# Side-chain preferences of a minibinder against a DUF2116 family protein

A tyrosine at the start of a β-strand marked the binding site on the target, a DUF2116 family Zn-ribbon domain-containing protein from Bacteroidota. The starting design was a 71-residue minibinder. All structures and binding outcomes described here were computed, and none of the binders was made or assayed.

Target sequence: MKKICPVCNQEFEGRSDKKFCCDQCRNTYNNNKYADFSNQTRNINRILKSNRKILSDFFAKGVTKLNKERLLKAGYNFDYLTNIYTTRTGNTYHYCYDFGITNIEDNYFLIVEKKEYID

Starting binder sequence: QPLELELLSTREANGVEYSLYRDENGQSHVFKDDKEIYIGTKLYFLYFRIKDGKVTIMAVDKNGNEIVLEQ

Co-folded model of the target and the binder:
């Protein structure tokens, strides 16, 4: 039975349950699923997502300046992040996806939102 | 045929860009800007860890293990 590969659009022969012409196209399709890494139940992915959730929850409540202990009590993990941005004046921002923190005093942080998220 | 690479994601730290690609054989490639620093088993995503003030670029492999990509 002739079929069309949804990745490369080439004709191929296969049974009704064969969806891709080769393993390469199947792997490309599976790797291109934009929810792929977010569906992993791994501890590292969970830490990064939890960090983001903690920051976004505070931000939504209008709580954007808070001490380190309050972030730690909420479960924020300072050792895991997705991006680092340093301004021209030397201020450093640590992001978990679209939410981040910057140190404004010894024990205080400011929560910021990145309007653009690129992954 | 040249090996084709599909960009999956990027991470940036202080002007340095790390890019994760998948090749047509299912292997992963990581670039630090234009320099290839990893070719090997499938990696799911990149992230940074901080230990003692030091930033390290990390990955998670197909078995769920943390891999240090560059120290």
């Amino acid at each position: 039975m002739k079929k069309i590969c949804p990745v490369c659009n080439q004709e191929f022969e296969g049974r009704s349950d064969k969806k891709f012409c080769c393993d390469q196209c199947r792997n490309t399709y599976n790797n291109n699923k934009y929810a792929d890494f977010s569906n992993q139940t791994r501890n590292i992915n969970r830490i990064l997502k939890s960090n983001r959730k903690i920051l976004s929850d505070f931000f939504a409540k209008g709580v954007t300046k808070l001490n380190k202990e309050r972030l730690l009590k909420a479960g924020y993990n300072f050792d895991y992040l997705t991006n680092i941005y340093t301004t021209r004046t030397g201020n450093t921002y640590h992001y978990c996806y679209d939410f981040g923190i910057t140190n404004i005093e010894d024990n205080y942080f400011l929560i910021v939102e990145k309007k653009e998220y690129i992954d | 045929q040249p090996l084709e690479l599909e960009l999956l994601s990027t991470r940036e730290a202080n002007g340095v860009e790390y890019s994760l690609y998948r090749d047509e054989n299912g292997q992963s490639h990581v670039f630090k800007d234009d320099k290839e620093i990893y070719i090997g088993t499938k990696l799911y995503f990149l992230y940074f860890r901080i230990k003692d003030g030091k930033v390290t670029i990390m990955a998670v492999d197909k078995n769920g293990n943390e891999i240090v990509l560059e120290q």

That tyrosine, target Tyr80, lay against binder Tyr47 and Arg49. Binder Ile50, Phe48 and Glu12 formed main-chain hydrogen bonds with target Asp79, Leu81 and Ile84, respectively, while binder Phe45, Tyr47, Val60 and Glu66 met a target helix at Ile44. Each variant was made by mutating the baseline, the best binder up to that point, and was compared with it.

(1) Arg22Tyr/Arg49Trp ranked far lower than the starting design and was discarded. No reliable complex emerged. Binder Arg49 had both hydrogen-bonded to and rested against target Tyr80, an arrangement a rigid indole might not reproduce. Binder Arg22 had made no persistent target contact, although its mutation could also have contributed.

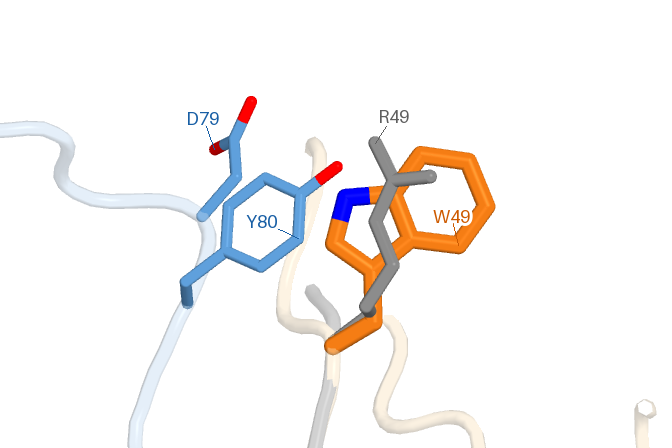
Arg49Trp is shown near target Asp79 and Tyr80, with the old side chain in gray, the new one in orange and target residues in blue. Dashes in these pictures mark polar contacts in a single prediction; the text follows the consensus of the predictions, so the two can differ.

(2) Thr10Ser/Phe48Lys/Val55Leu was predicted to diminish binding greatly and was dropped. The binder could not be placed with confidence. Its Phe48 had covered target Leu81, Thr82 and Asn83, and its Val55 had touched target Ile84. Burying a lysine charge beside paired strands was a plausible cost, though not one tested alone.

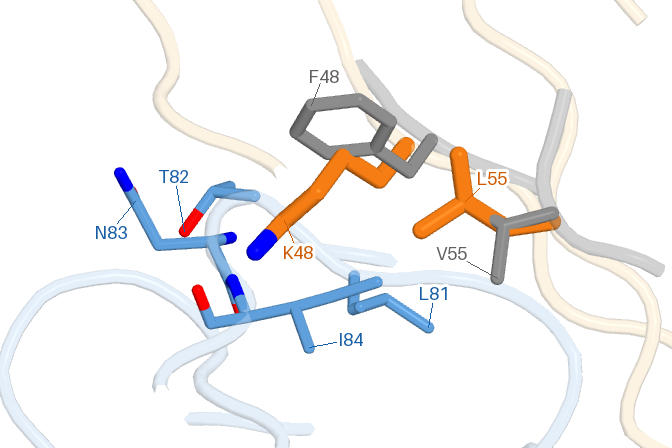
Phe48Lys/Val55Leu is shown with target Leu81, Thr82, Asn83 and Ile84.

(3) With Tyr44Leu/Phe48Ile, the modelled interaction got stronger, and this variant became the baseline. Binder Ile48 kept the phenylalanine's contacts and also reached target Ile84. Binder Leu44 settled against target Phe37, which the tyrosine had only grazed, and binder Glu12 gained contact with target Tyr85. Hydrophobic, β-branched isoleucine suits a strand, but either mutation could have supplied the gain.

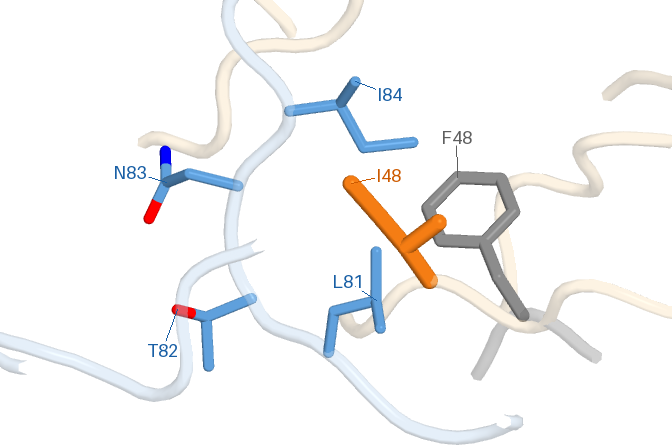
Phe48Ile is shown beside target Leu81 through Ile84.

(4) Ile48Asp/Gly64Tyr/Glu66Phe ranked much lower, leaving the baseline unchanged. Its binding mode was uncertain. Aspartate, charged and poorly suited to strands, probably fitted badly beside target Leu81 and Ile84. The new aromatic rings may also have crowded the target helix around Gln40, Thr41 and Ile44.

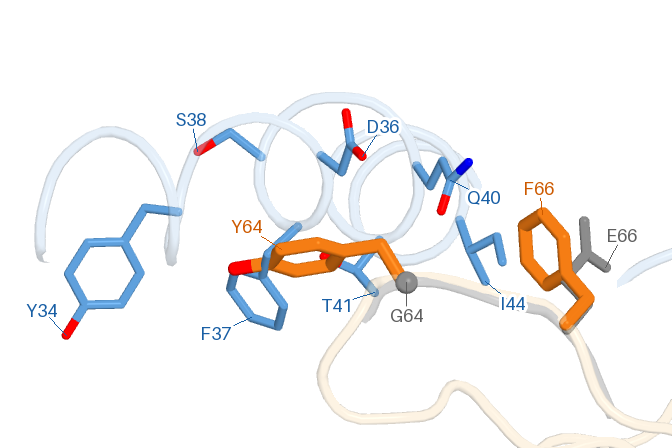
Gly64Tyr/Glu66Phe is shown with target residues including Phe37, Gln40, Thr41 and Ile44.

(5) Arg11Glu/Glu12Tyr/Tyr47Phe made the modelled interaction far weaker and was set aside. In the baseline, binder Arg11 had touched target Thr82, binder Glu12 had met target Ile84 and Tyr85, and binder Tyr47 had bridged target Ile44 and Tyr80. Without a dependable structure for the variant, the contacts could not explain the loss.

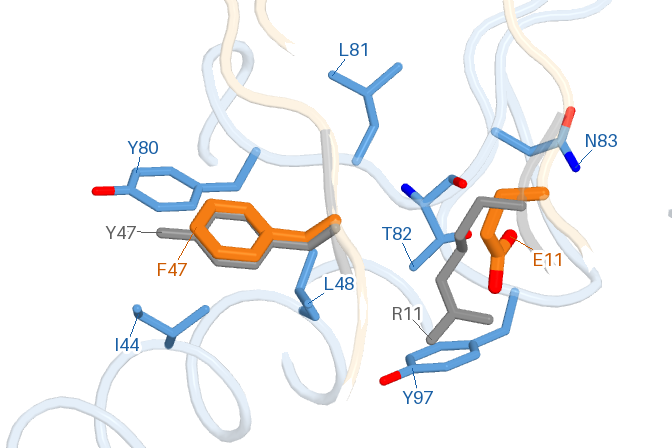
Tyr47Phe and Arg11Glu are shown with target residues including Ile44, Tyr80 and Thr82.

(6) Arg11Gln/Glu12Asp ranked far lower and was not kept. Binder Gln11 hydrogen-bonded to the backbone of target Thr82 in place of the arginine's packing. Binder Asp12 retained the main-chain bond to target Ile84 but lost target Tyr85. The reach of the longer side chains seemed more valuable than the added hydrogen bond.

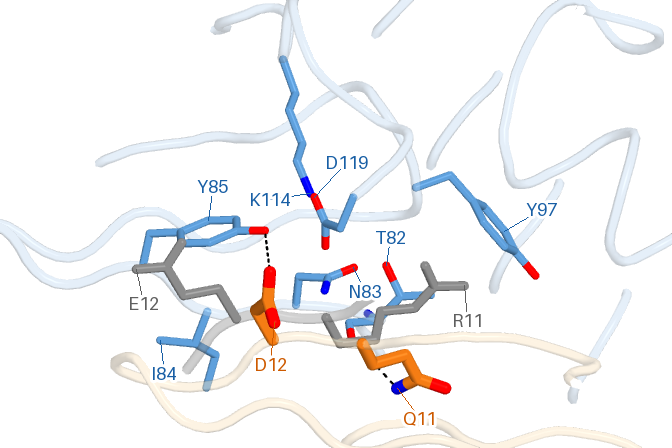
Arg11Gln/Glu12Asp is shown with target residues including Thr82, Ile84, Tyr85 and Asp119.

(7) Thr10Ser/Leu43Pro/Ile57Ala was predicted to boost binding and was carried forward. Binder Pro43 engaged target Phe37, which the leucine had not; binder Ser10 brushed the target, and Ala57 stayed clear. The binder shifted, bringing its Phe45 from target Ile44 to Leu48 and its Val60 onto target Gln40, while giving up packing at target Asn83 and a hydrogen bond to target Thr86. Proline often sits well against aromatic rings, although its contribution was not isolated.

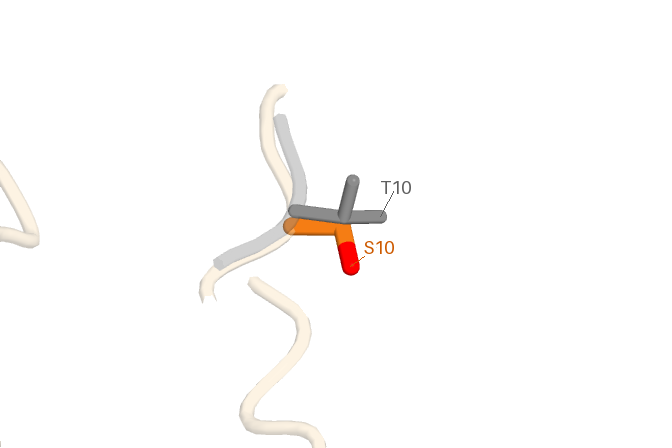
Thr10Ser is shown with no target residue close enough to be drawn.

(8) For Gln27Glu/Tyr47Ala/Glu66Arg, the modelled interaction got much weaker, so the baseline stood. No trustworthy placement was found. Alanine removed the binder ring spanning target Ile44 and Tyr80, possibly leaving a gap. Replacing binder Glu66, by then hydrogen-bonded to target Gln40, may have added to the loss.

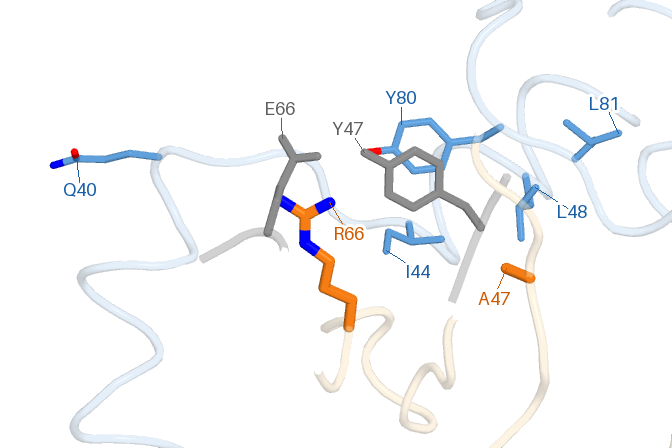
Tyr47Ala/Glu66Arg is shown with target residues including Gln40, Ile44 and Tyr80.

(9) Tyr47Met/Val60Gln ranked far lower and was discarded. Binder Met47 still reached target Ile44 and Tyr80, whereas Gln60 left target Gln40 and Thr41 for Ile44. The binder moved, and its Arg49 and Glu66 lost their hydrogen bonds to target Tyr80 and Gln40. The more flexible replacements may have supported the earlier orientation less well.

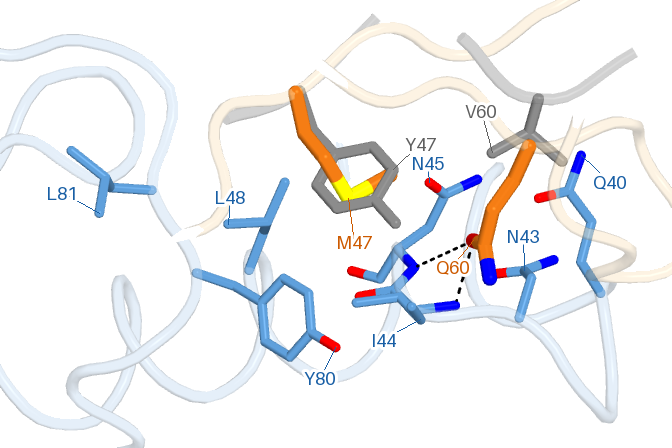
Tyr47Met/Val60Gln is shown with target residues including Gln40, Ile44 and Tyr80.

(10) Arg11Trp/Ile48Tyr was predicted to diminish binding sharply and was dropped. The complex could not be modelled reliably. Tryptophan could not replace the salt bridge that binder Arg11 now made with target Asp119. Binder position 48 had earlier accommodated phenylalanine, so any penalty there may have involved the tyrosine hydroxyl or the shifted binding geometry.

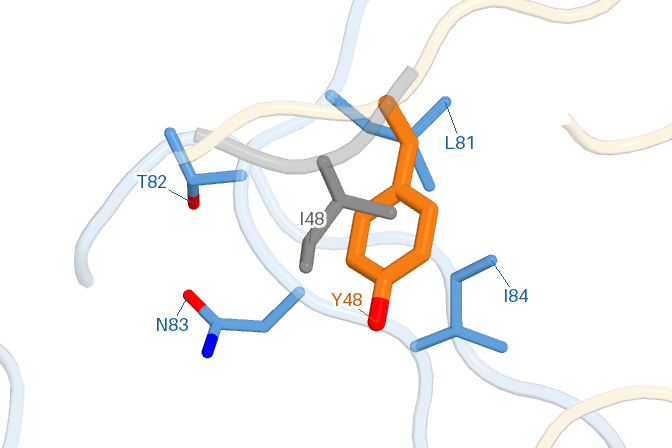
Ile48Tyr is shown beside target Leu81 through Ile84.

(11) Ile50Val/Asp61Met/Glu66Ala gave a much weaker modelled interaction and was not retained. Binder Val50 preserved the contacts with target Asp79 and Leu81, and Met61 gained a backbone hydrogen bond to target Thr41. Binder Ala66, however, lost the glutamate's hydrogen bond to target Gln40. That loss may have mattered, but the contacts did not clearly account for so large a drop.

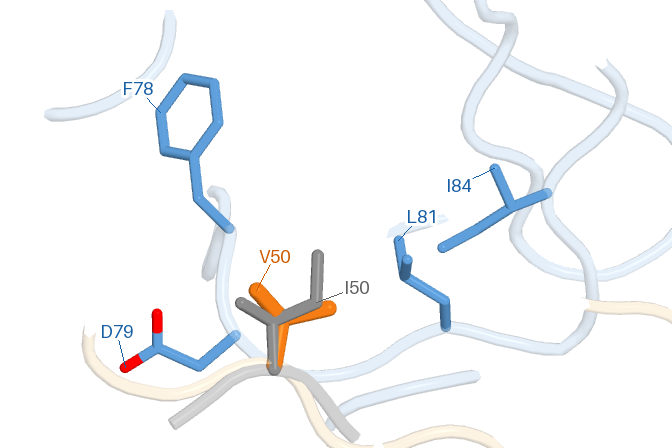
Ile50Val is shown with target Phe78, Asp79, Leu81 and Ile84.

(12) Glu36Lys/Ile39Ser ranked higher and became the baseline. Both positions lay in the binder's fourth strand, with no lasting target contact before or after. The interface therefore offered no explanation, although an effect on overall charge or folding was possible.

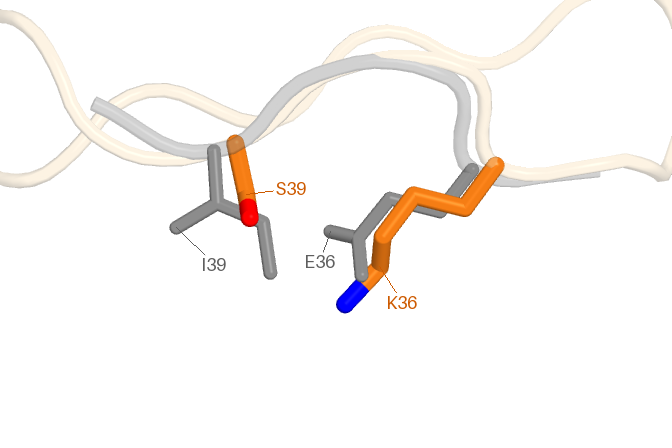
Glu36Lys/Ile39Ser is shown with no target residue near enough to be drawn.

(13) With Glu12Leu/Phe45His, the modelled interaction got far weaker, and the baseline was kept. Binder Leu12 maintained the contacts with target Ile84 and Tyr85. Binder His45 hydrogen-bonded to target Asn45 but lost the phenylalanine's contacts with target Thr41 and Leu48, while binder Pro43 and Val60 parted from target Phe37 and Gln40. A smaller, polar ring probably covered this helix less well.

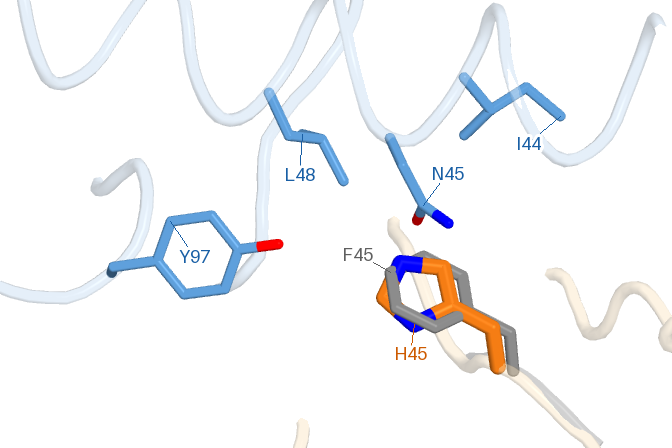
Phe45His is shown with target Ile44, Asn45, Leu48 and Tyr97.

(14) Asn14Leu/Arg22Glu/Val55Ile was predicted to boost binding, and all three mutations were adopted. Binder Ile55 met target Ile84 as valine had, perhaps filling the space better with its extra carbon. The other mutated positions made no stable target contact, and a backbone hydrogen bond to target Asn83 passed from binder Ser10 to Glu12. No single mutation could be credited.

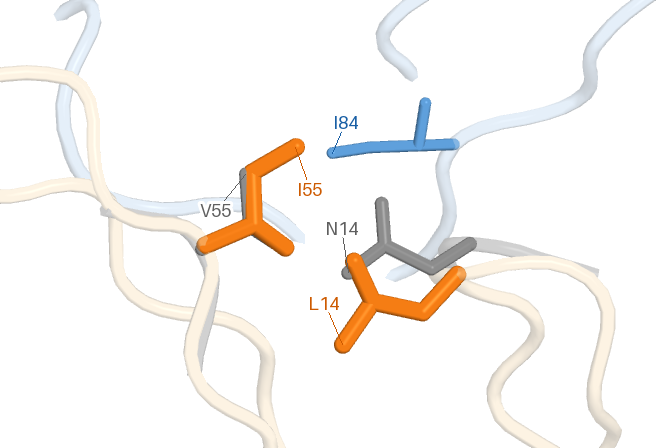
Val55Ile and Asn14Leu are shown with target Ile84.

(15) Glu12Asp/Leu44Ile/Phe45Met ranked much lower and was set aside. Binder Met45 touched target Ile44 and Asn45, giving up the ring's contacts with target Phe37, Thr41 and Leu48, and binder position 44 lost its glancing contact. New hydrogen bonds, including those from binder Asp12 to target Asn83 and Tyr85, apparently did not compensate.

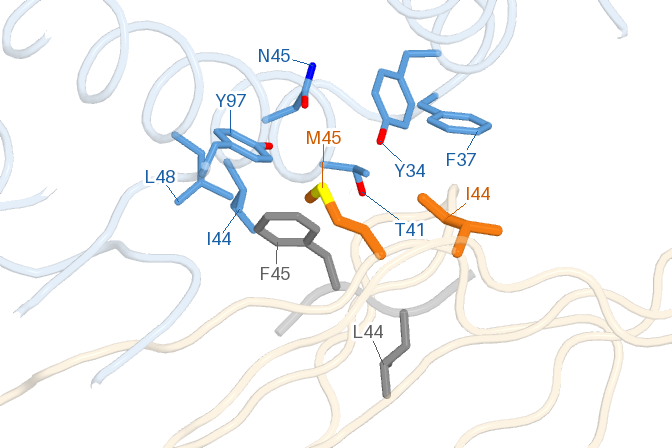
Leu44Ile/Phe45Met is shown with target residues including Phe37, Thr41, Ile44, Asn45 and Leu48.

(16) Ser9Asp/Phe45Val/Ile55Ala was predicted to diminish binding greatly and was not kept. Binder Val45 fell short of target Leu48, and Ala55 only skimmed target Ile84. Target Asp119 lost both its contact with binder position 9 and its salt bridge to binder Arg11, possibly because the new aspartate repelled it. Reduced packing and like charges could each have contributed.

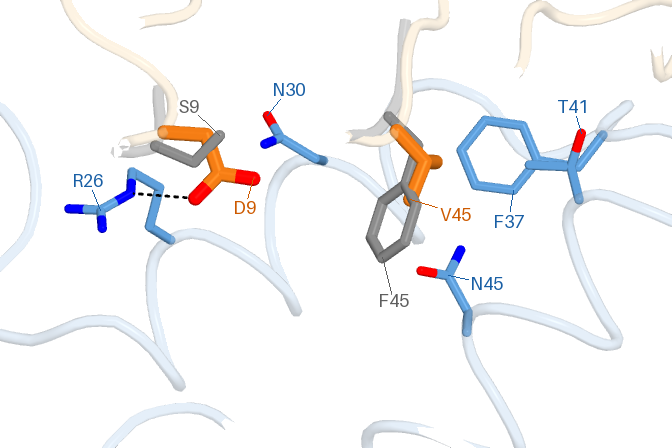
Phe45Val and Ser9Asp are shown with target residues including Phe37, Thr41 and Asn45.

Variant 14 was the best design overall, ranking far higher than the start with a confidently predicted interface. It carried Thr10Ser/Asn14Leu/Arg22Glu/Glu36Lys/Ile39Ser/Leu43Pro/Tyr44Leu/Phe48Ile/Val55Ile/Ile57Ala.

Final binder sequence: QPLELELLSSREALGVEYSLYEDENGQSHVFKDDKKIYSGTKPLFLYIRIKDGKITAMAVDKNGNEIVLEQ

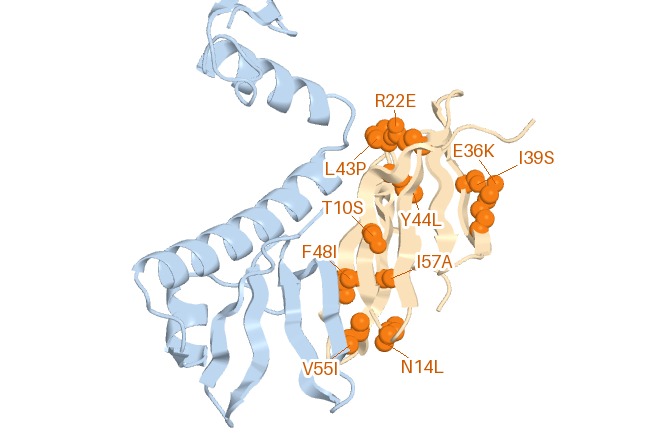
The final complex is shown with the target in pale blue, the binder in pale orange and side chains that differ from the start as orange spheres.

Because every variant combined mutations, the preferences at single positions remained inferences. The predictions favored a binder that paired its backbone at positions 50, 48 and 12 with target Asp79, Leu81 and Ile84, and covered that stretch with branched hydrophobic side chains, namely isoleucine at 48, 50 and 55. Toward the target helix and adjoining loop, they favored a broad nonpolar ring at binder Phe45, proline at 43 against target Phe37, and a compact valine at 60. Binder Tyr47 and Arg49 held target Tyr80, while the long charged side chains of binder Arg11, Glu12 and Glu66 reached target Asp119, Tyr85 and Gln40, respectively.

The predictions disfavored variants with a charge or tyrosine at binder position 48, smaller side chains at 45 or 47, alanine at 55, aspartate at 9 or 12, or replacement of Arg11, Arg49 or Glu66. Variants that gained hydrogen bonds while giving up packing at binder positions 11, 12 or 45 also ranked far lower.